The target is a chemoreceptor zinc-binding domain-containing protein from Gammaproteobacteria. Its binding site is a mostly helical surface formed by stretches near both ends of the chain, mixing hydrophobic side chains with polar and charged ones.

Target sequence: MSESAFFLRRMNDHIQYLGKLKATLEDKGDFQGSDHHSCKLGQWLDSDGPAQSSAISGEARRIFDSILEPHEQFHQASQHALDCKKIGDKSGMEEAMTEMFKLSARLVDILMKLDTMSH

The starting binder was a 118-residue nanobody: EVQLVESGGGLVQPGGSLTLSCAASGSTFNIKYSAWYRQAPGKKRELVAGINKRGRTYYMDSVKGRFTISRDNAKNSVYLQMNSLRAEDTAVYYCAALSGTPIITIYWGQGTLVTVSS

The predicted pose of the binder on its target:
């Protein structure tokens, strides 16, 4: 049933966000990013995410809650990368990009774990 | 360092079937998730179907019951079986893979055209 795939939907939203952001940082796009409440993952975290995770289990809710900090940190790192690009700070941009890709890997792992638990 | 090559696109009549293939090469052992996206003329690229490393699948509502995503780990390949094709399924179909640890990146294929027309 498609309802059991809502964590994968959020993961796909993040993947598309990351792809557009990476393209901008590589001079192959013009995506400016958004704050962590305005992206599709962030909107879901602020709305249906808590209840959907609690409905699975208390453990799933605790794992869901662990998304919040690294998600905000991802948006901070991605904004820092964009800001560094605008002022020509190559070293700062590369450092911020490494951090945002690391945080993305963590977010994806958490969402895939939650998806497994929703079976 | 992952290369993705799509194949199987072509011209097909409404109600027909096609199987798309996506062969992965390079550093494939860290692929966590694979997906098919499509882009119709004048439209944004959209997710069609996805499959995670445990084999769990996801489909957009308009293709459920008609399309099936699958994976053959021995061949490093992902497939999209498309049945009951409609004109609105006409698009360039792209394979994507999410790969890497401890950092992650997304890889795209070059696309394969599917045209559904009588």
């Amino acid at each position: 049933m498609s309802e059991s795939a809502f964590f994968l939907r959020r993961m796909n939203d993040h993947i598309q966000y990351l792809g557009k952001l990476k393209a901008t940082l590589e001079d192959k796009g013009d995506f400016q990013g958004s704050d962590h409440h305005s992206c599709k993952l962030g909107q879901w975290l602020d709305s249906d995410g808590p209840a959907q995770s609690s409905a699975i289990s208390g453990e799933a809710r605790r794992i869901f809650d662990s998304i919040l900090e690294p998600h905000e940190q991802f948006h901070q790192a991605s904004q820092h990368a964009l800001d560094c690009k605008k002022i020509g700070d190559k070293s700062g941009m590369e450092e911020a990009m490494t951090e945002m890709f690391k945080l993305s890997a963590r977010l994806v792992d958490i969402l895939m774990k939650l998806d497994t638990m929703s079976h | 360092e992952v290369q993705l090559v799509e194949s199987g696109g072509g011209l097909v009549q409404p109600g027909g079937s096609l199987t798309l293939s996506c062969a992965a090469s390079g550093s494939t052992f860290n692929i966590k998730y694979s997906a098919w996206y499509r882009q119709a003329p004048g439209k944004k690229r959209e997710l069609v179907a996805g499959i995670n490393k445990r084999g769990r699948t996801y489909y957009m509502d308009s293709v459920k019951g008609r399309f099936t995503i699958s994976r053959d780990n021995a061949k490093n390949s992902v497939y999209l079986q498309m049945n009951s094709l409609r004109a609105e399924d006409t698009a360039v179909y792209y394979c994507a893979a999410l790969s890497g640890t401890p950092i992650i990146t997304i890889y795209w294929g070059q696309g394969t055209l599917v045209t559904v027309s009588s």

Every structure and outcome below is a computed prediction, with no experiment behind it. Each design was built on and compared with the best one so far, which I call the template. Substitutions are always in the binder.

The first design was Arg56→Gln/Leu98→Trp/Ile106→Gln. Arg56, in CDR2, formed a salt bridge with target Asp115 and hydrogen bonds to Ser4 and His119. In CDR3, Leu98 lay against target Ile15 and Val108, while Ile106 grazed Ile15 and Gly19. Following these substitutions, predicted binding was greatly impaired. No reliable bound arrangement emerged, leaving the cause unresolved.

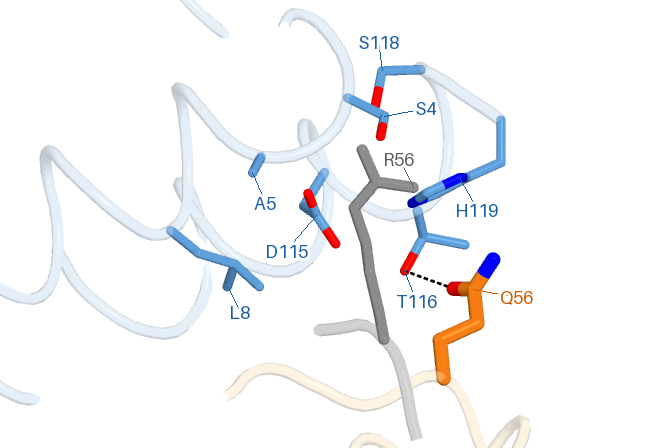
Arg56→Gln near target Ser4, Asp115 and His119, with the old side chain gray, the new one orange and target residues blue. Only one of the repeated predictions is pictured each time, with dashes for its possible hydrogen bonds; the text goes by what most predictions agree on, which may be fewer bonds.

Lys32→Tyr/Leu98→Tyr changed the same leucine and a CDR1 lysine that paired with target Asp109 and touched Met112. With these, the complex was expected to be far less stable. Its geometry was uncertain, though two rings may have been too bulky here.

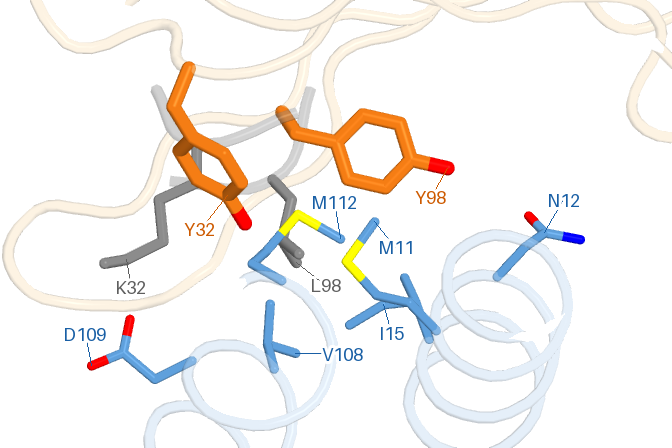
Lys32→Tyr/Leu98→Tyr beside target Ile15, Val108, Asp109 and Met112.

Tyr58→Arg replaced a CDR2 ring resting on target Arg9. This variant was predicted to bind much less strongly. It could not be placed confidently, and repulsion between the two arginines is a plausible reason.

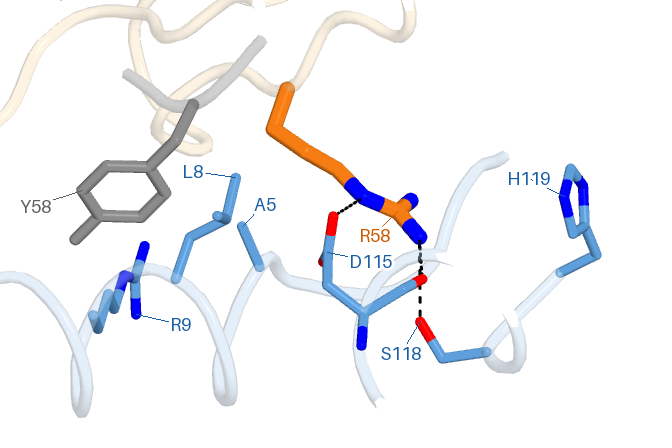
Tyr58→Arg near target Leu8 and Arg9.

Asn52→Thr/Gly100→Leu changed a CDR2 asparagine hydrogen-bonded to target Asp115 and a CDR3 glycine with no steady partner. The computed effect was strongly favorable, and this became the template. Thr52 met target Leu8 and Met112, and Leu100 covered target Ala105, Val108 and Asp109. The added hydrophobic burial probably outweighed losing the hydrogen bond and the binder's Lys32 salt bridge, though neither substitution was tried alone.

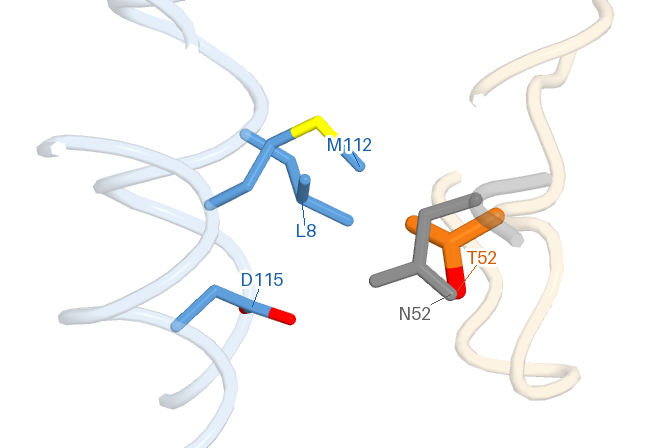
Asn52→Thr among target Leu8, Met112 and Asp115.

Tyr33→Gln/Tyr58→Ala replaced two rings. Tyr33, in CDR1, lay on target Met11 and hydrogen-bonded to Asn12, while Tyr58 now touched target Leu8 and hydrogen-bonded to Arg9. After the change, modelled binding fell sharply. No dependable placement was found, perhaps because both smaller residues offered less packing surface.

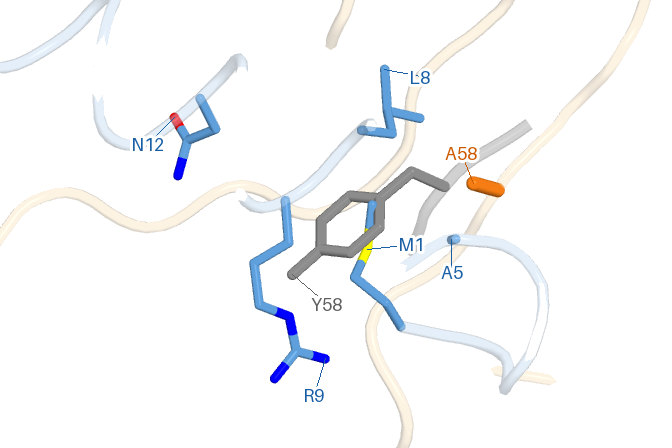
Tyr58→Ala beside target Leu8 and Arg9.

Tyr58→Phe removed only the hydroxyl from the ring facing target Leu8 and Arg9. The complex was expected to be about as stable as before, and the template kept tyrosine. Phe58 contacted target Ala5, Leu8 and Arg9, suggesting that the hydrogen bond was dispensable.

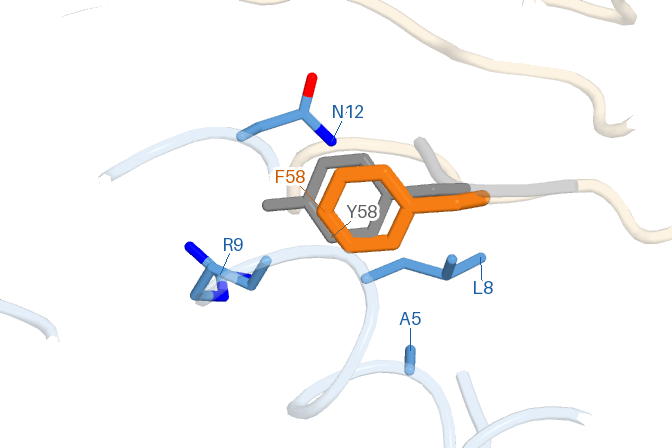
Tyr58→Phe with target Ala5, Leu8 and Arg9.

Tyr33→Arg/Thr52→Pro altered the ring on target Met11 and Asn12 and the threonine on target Leu8 and Met112. The variant was predicted to bind far more weakly. Its position was unresolved, but a partly buried charge or a proline-distorted loop could be responsible.

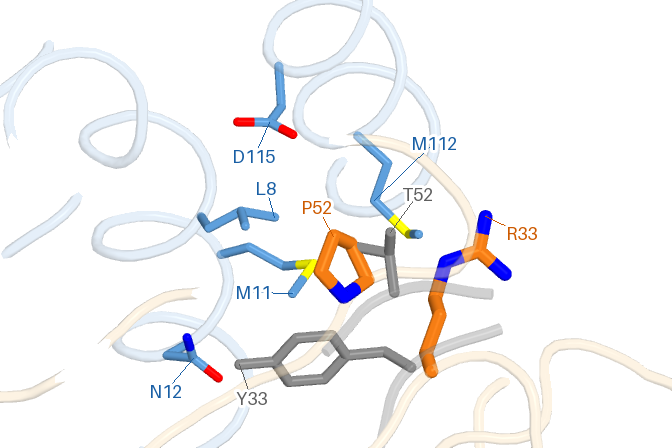
Tyr33→Arg/Thr52→Pro overlaid on the template's pose, near target Leu8, Met11, Asn12 and Met112.

Arg56→Leu/Tyr58→Asp/Ile103→Glu changed the partners of target Asp115 and Arg9, plus a CDR3 isoleucine on target Phe101. The modelled effect was unfavorable. Asp58 gained a salt bridge to target Arg9, but Leu56 could form none with Asp115, and Glu103 only brushed Phe101. Binder Lys64 also came close to the like-charged Arg9. The new ion pair apparently did not cover these costs.

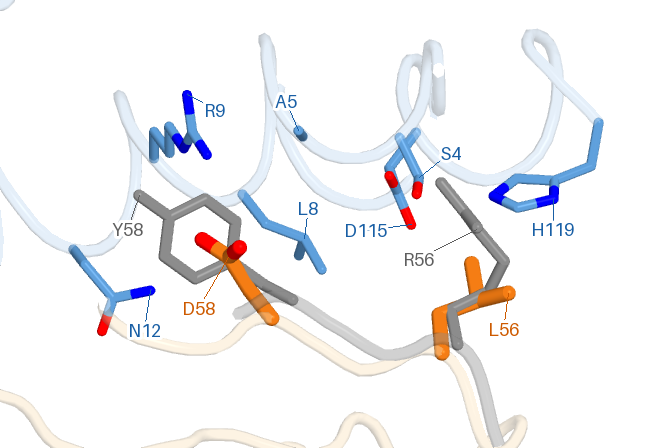
Arg56→Leu/Tyr58→Asp near target Arg9, Asp115 and His119.

Tyr58→Phe/Leu100→Phe/Ile104→Glu combined the hydroxyl removal with two CDR3 changes. Leu100 had covered target Ala105, Val108 and Asp109, and Ile104 had sat among target Leu18, Phe101, Ser104 and Ala105. Following these substitutions, predicted binding was severely impaired. Glu104 found no steady partner, Phe100 lost target Asp109, and Phe58 merely grazed target Ala5. A carboxylate probably suited the largely nonpolar patch poorly.

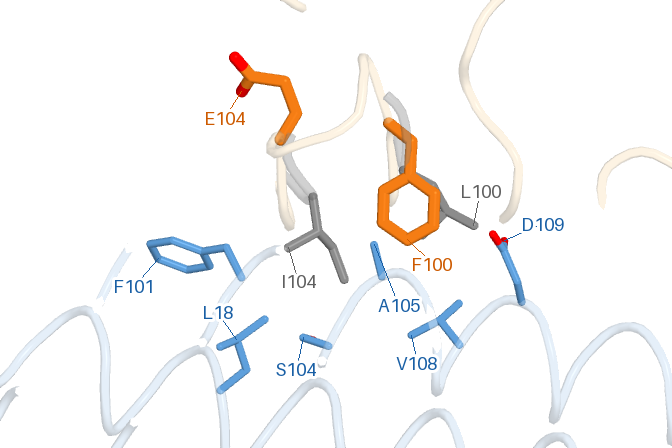
Leu100→Phe/Ile104→Glu near target Leu18, Phe101, Ala105 and Val108.

Lys32→Tyr/Ile103→Gln/Ile104→Gln replaced the lysine on target Met112 and both isoleucines around target Phe101. The resulting complex was expected to be much less stable. No trustworthy structure emerged, possibly because polar amides could not reproduce the isoleucines' packing.

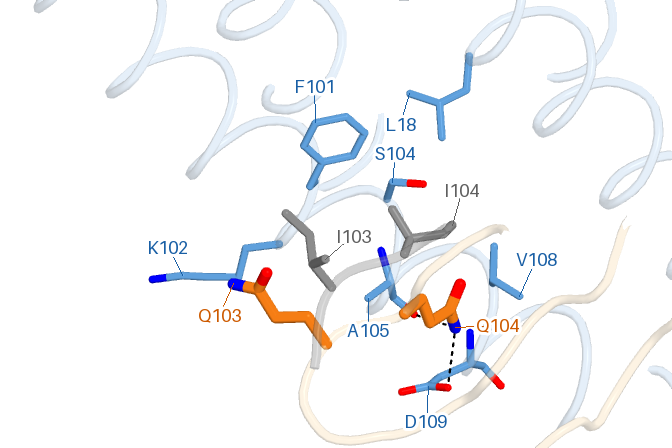
Ile103→Gln/Ile104→Gln beside target Phe101, Lys102 and Ala105.

Arg56→Leu/Tyr58→Phe/Leu100→Ile revisited the residues facing target Asp115, Arg9 and Val108, respectively. This variant was predicted to bind far less strongly. Phe58 still packed, but Leu56 lacked the salt bridge and hydrogen bonds, and Ile100 reached only target Val108. Those losses may have compounded each other.

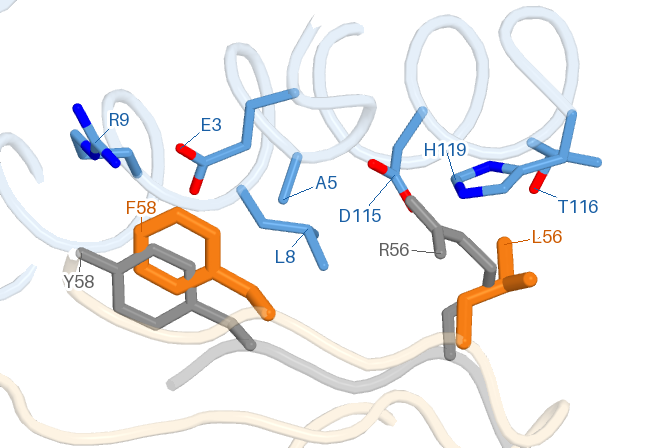
Arg56→Leu/Tyr58→Phe with target Ala5, Arg9, Asp115 and His119.

Arg56→Leu/Leu100→Val/Ile104→Phe changed the arginine paired with target Asp115 and both aliphatic residues on target Ala105. The computed effect was strongly unfavorable. Without a credible bound arrangement, the contacts could not explain why.

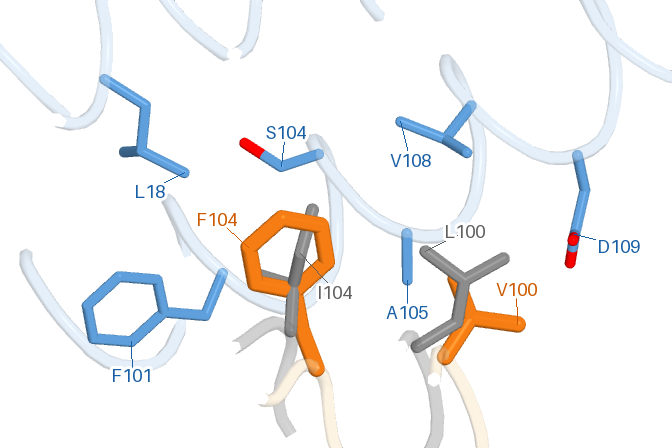
Leu100→Val/Ile104→Phe near target Phe101, Ala105 and Val108.

Arg56→Lys kept the positive charge facing target Ser4, Asp115 and His119. Following this substitution, modelled binding was impaired. Lys56 retained the salt bridge and hydrogen-bonded to target Ser118, His119 and the Asp115 backbone, but let go of Ser4. Binder Tyr58 also lost target Leu8. Charge alone seemed insufficient, perhaps because arginine's broad guanidinium group spans both ends of the target chain better.

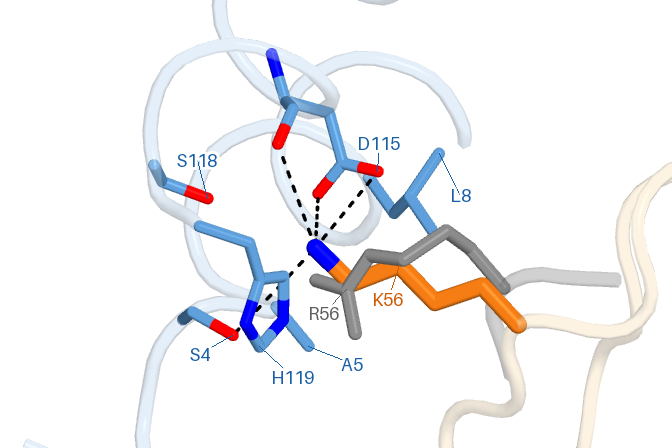
Arg56→Lys among target Ser4, Asp115, Ser118 and His119.

Tyr33→His/Arg56→Lys paired that lysine with a smaller ring where tyrosine had met target Met11 and Asn12. The complex was expected to be less stable than the template's. His33 touched target Met11 and Met112 but not Asn12, which hydrogen-bonded to binder Tyr37 and Tyr58 instead. Lys56 held target Asp115 and the Ser4 backbone but lost His119, again suggesting an incomplete substitute for arginine.

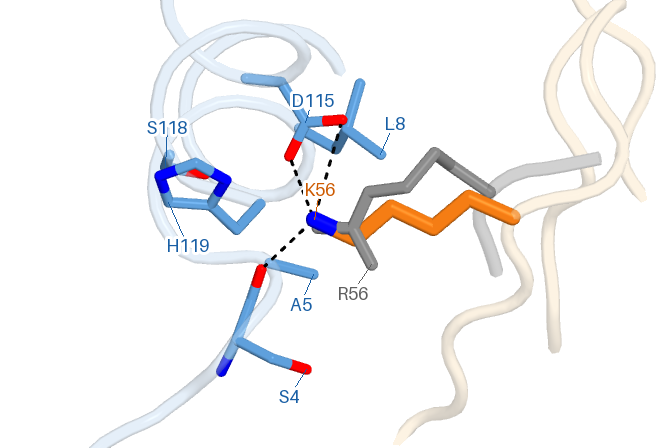
Arg56→Lys near target Ser4, Ala5, Leu8 and Asp115.

Tyr58→Gly/Leu98→Arg/Ile103→Val altered residues resting on target Arg9, Ile15 and Phe101, respectively. The variant was predicted to bind much more weakly. Its placement was uncertain, and either reduced packing or a charge beside target Ile15 could have contributed.

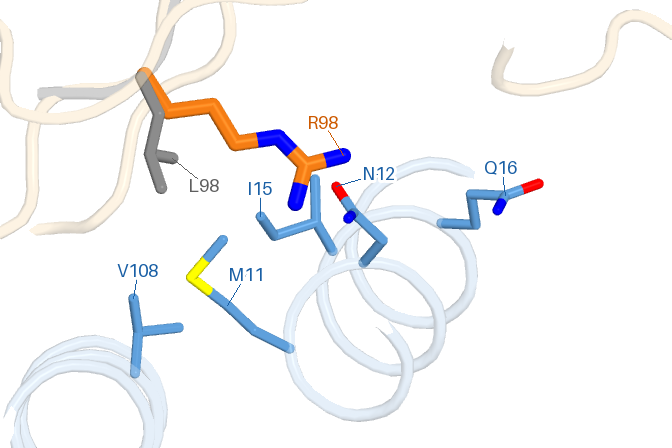
Leu98→Arg overlaid on the template's pose, near target Ile15 and Val108.

Ile104→Leu moved the branch point of the side chain among target Leu18, Phe101, Ser104 and Ala105. The computed effect was favorable, and this became the template. Leu104 kept those partners, added target Val108 and formed a backbone-to-backbone hydrogen bond with Phe101, while binder Ile103 reached target Lys102. Leucine probably seated the loop better, offsetting losses elsewhere, including a hydrogen bond from Arg56 to target Ser4.

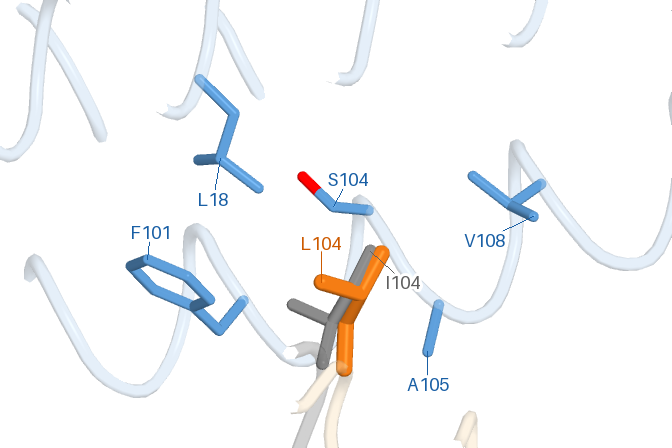
Ile104→Leu among target Leu18, Phe101, Ser104, Ala105 and Val108.

Thr52→Val/Arg54→Gln/Leu104→Trp changed that leucine and two CDR2 residues touching target Leu8 and Thr116, respectively. After these substitutions, predicted binding dropped steeply. No reliable complex emerged. Tryptophan may have been too large, though its effect was not isolated.

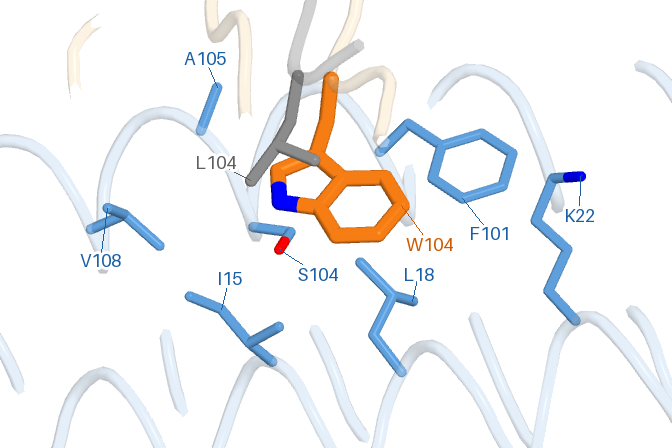
Leu104→Trp near target Leu18, Phe101 and Val108.

Asn30→Ser/Leu98→Ile/Pro102→Leu changed a leucine that by now only skimmed target Ile15 and Val108, along with a CDR1 asparagine and a CDR3 proline that lacked steady contacts. The complex was expected to be more stable, and all three were kept. Ile98 settled against target Ile15, Leu102 lightly touched target Lys102 and Ala105, and Ser30 stayed unengaged. Binder Leu104 lost its packing on target Leu18 and Phe101, so the contacts do not clearly explain the gain.

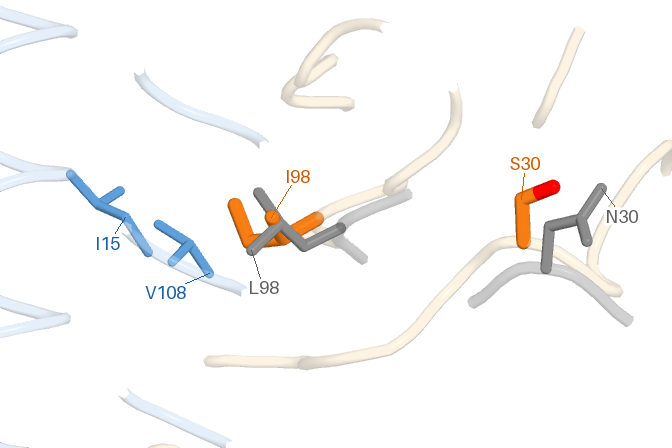
Asn30→Ser/Leu98→Ile with target Ile15 and Val108.

The best design overall carried Asn30→Ser/Asn52→Thr/Leu98→Ile/Gly100→Leu/Pro102→Leu/Ile104→Leu. Its interface was modelled confidently, and it was predicted to bind far better than the starting nanobody.

Final sequence: EVQLVESGGGLVQPGGSLTLSCAASGSTFSIKYSAWYRQAPGKKRELVAGITKRGRTYYMDSVKGRFTISRDNAKNSVYLQMNSLRAEDTAVYYCAAISLTLILTIYWGQGTLVTVSS

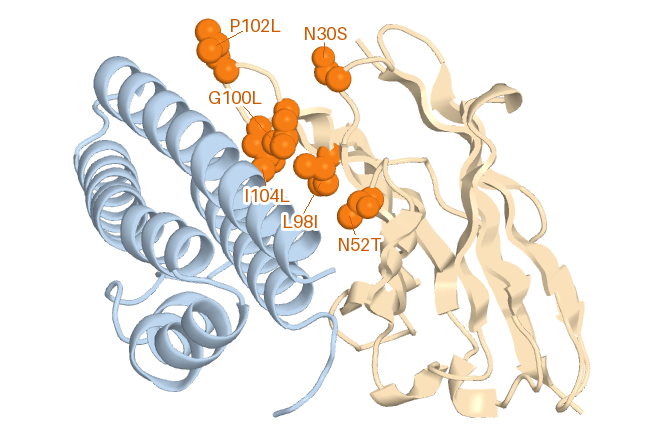
The whole final complex, with the target pale blue, the binder pale orange and the substituted side chains as orange spheres.

Against this target, the predictions favor medium-sized aliphatic side chains in CDR3: Ile98 on target Ile15, Leu100 and Leu104 around target Ala105 and Val108, and Ile103 on target Phe101 and Lys102. Shape appears to matter, since leucine outperformed isoleucine at binder position 104. In the other loops, they favor Tyr33 on target Met11 and Asn12, a compact Thr52 on target Leu8 and Met112, arginine over lysine at 56 for target Asp115 and His119, and tyrosine or phenylalanine at 58 against target Arg9.

They argue against arginine at binder position 58. With less certainty, because these changes came only in combinations, they also disfavor removing the charge at 56, replacing Tyr33, putting polar or charged residues at 98, 103 or 104, and placing aromatic rings at 98, 100 or 104.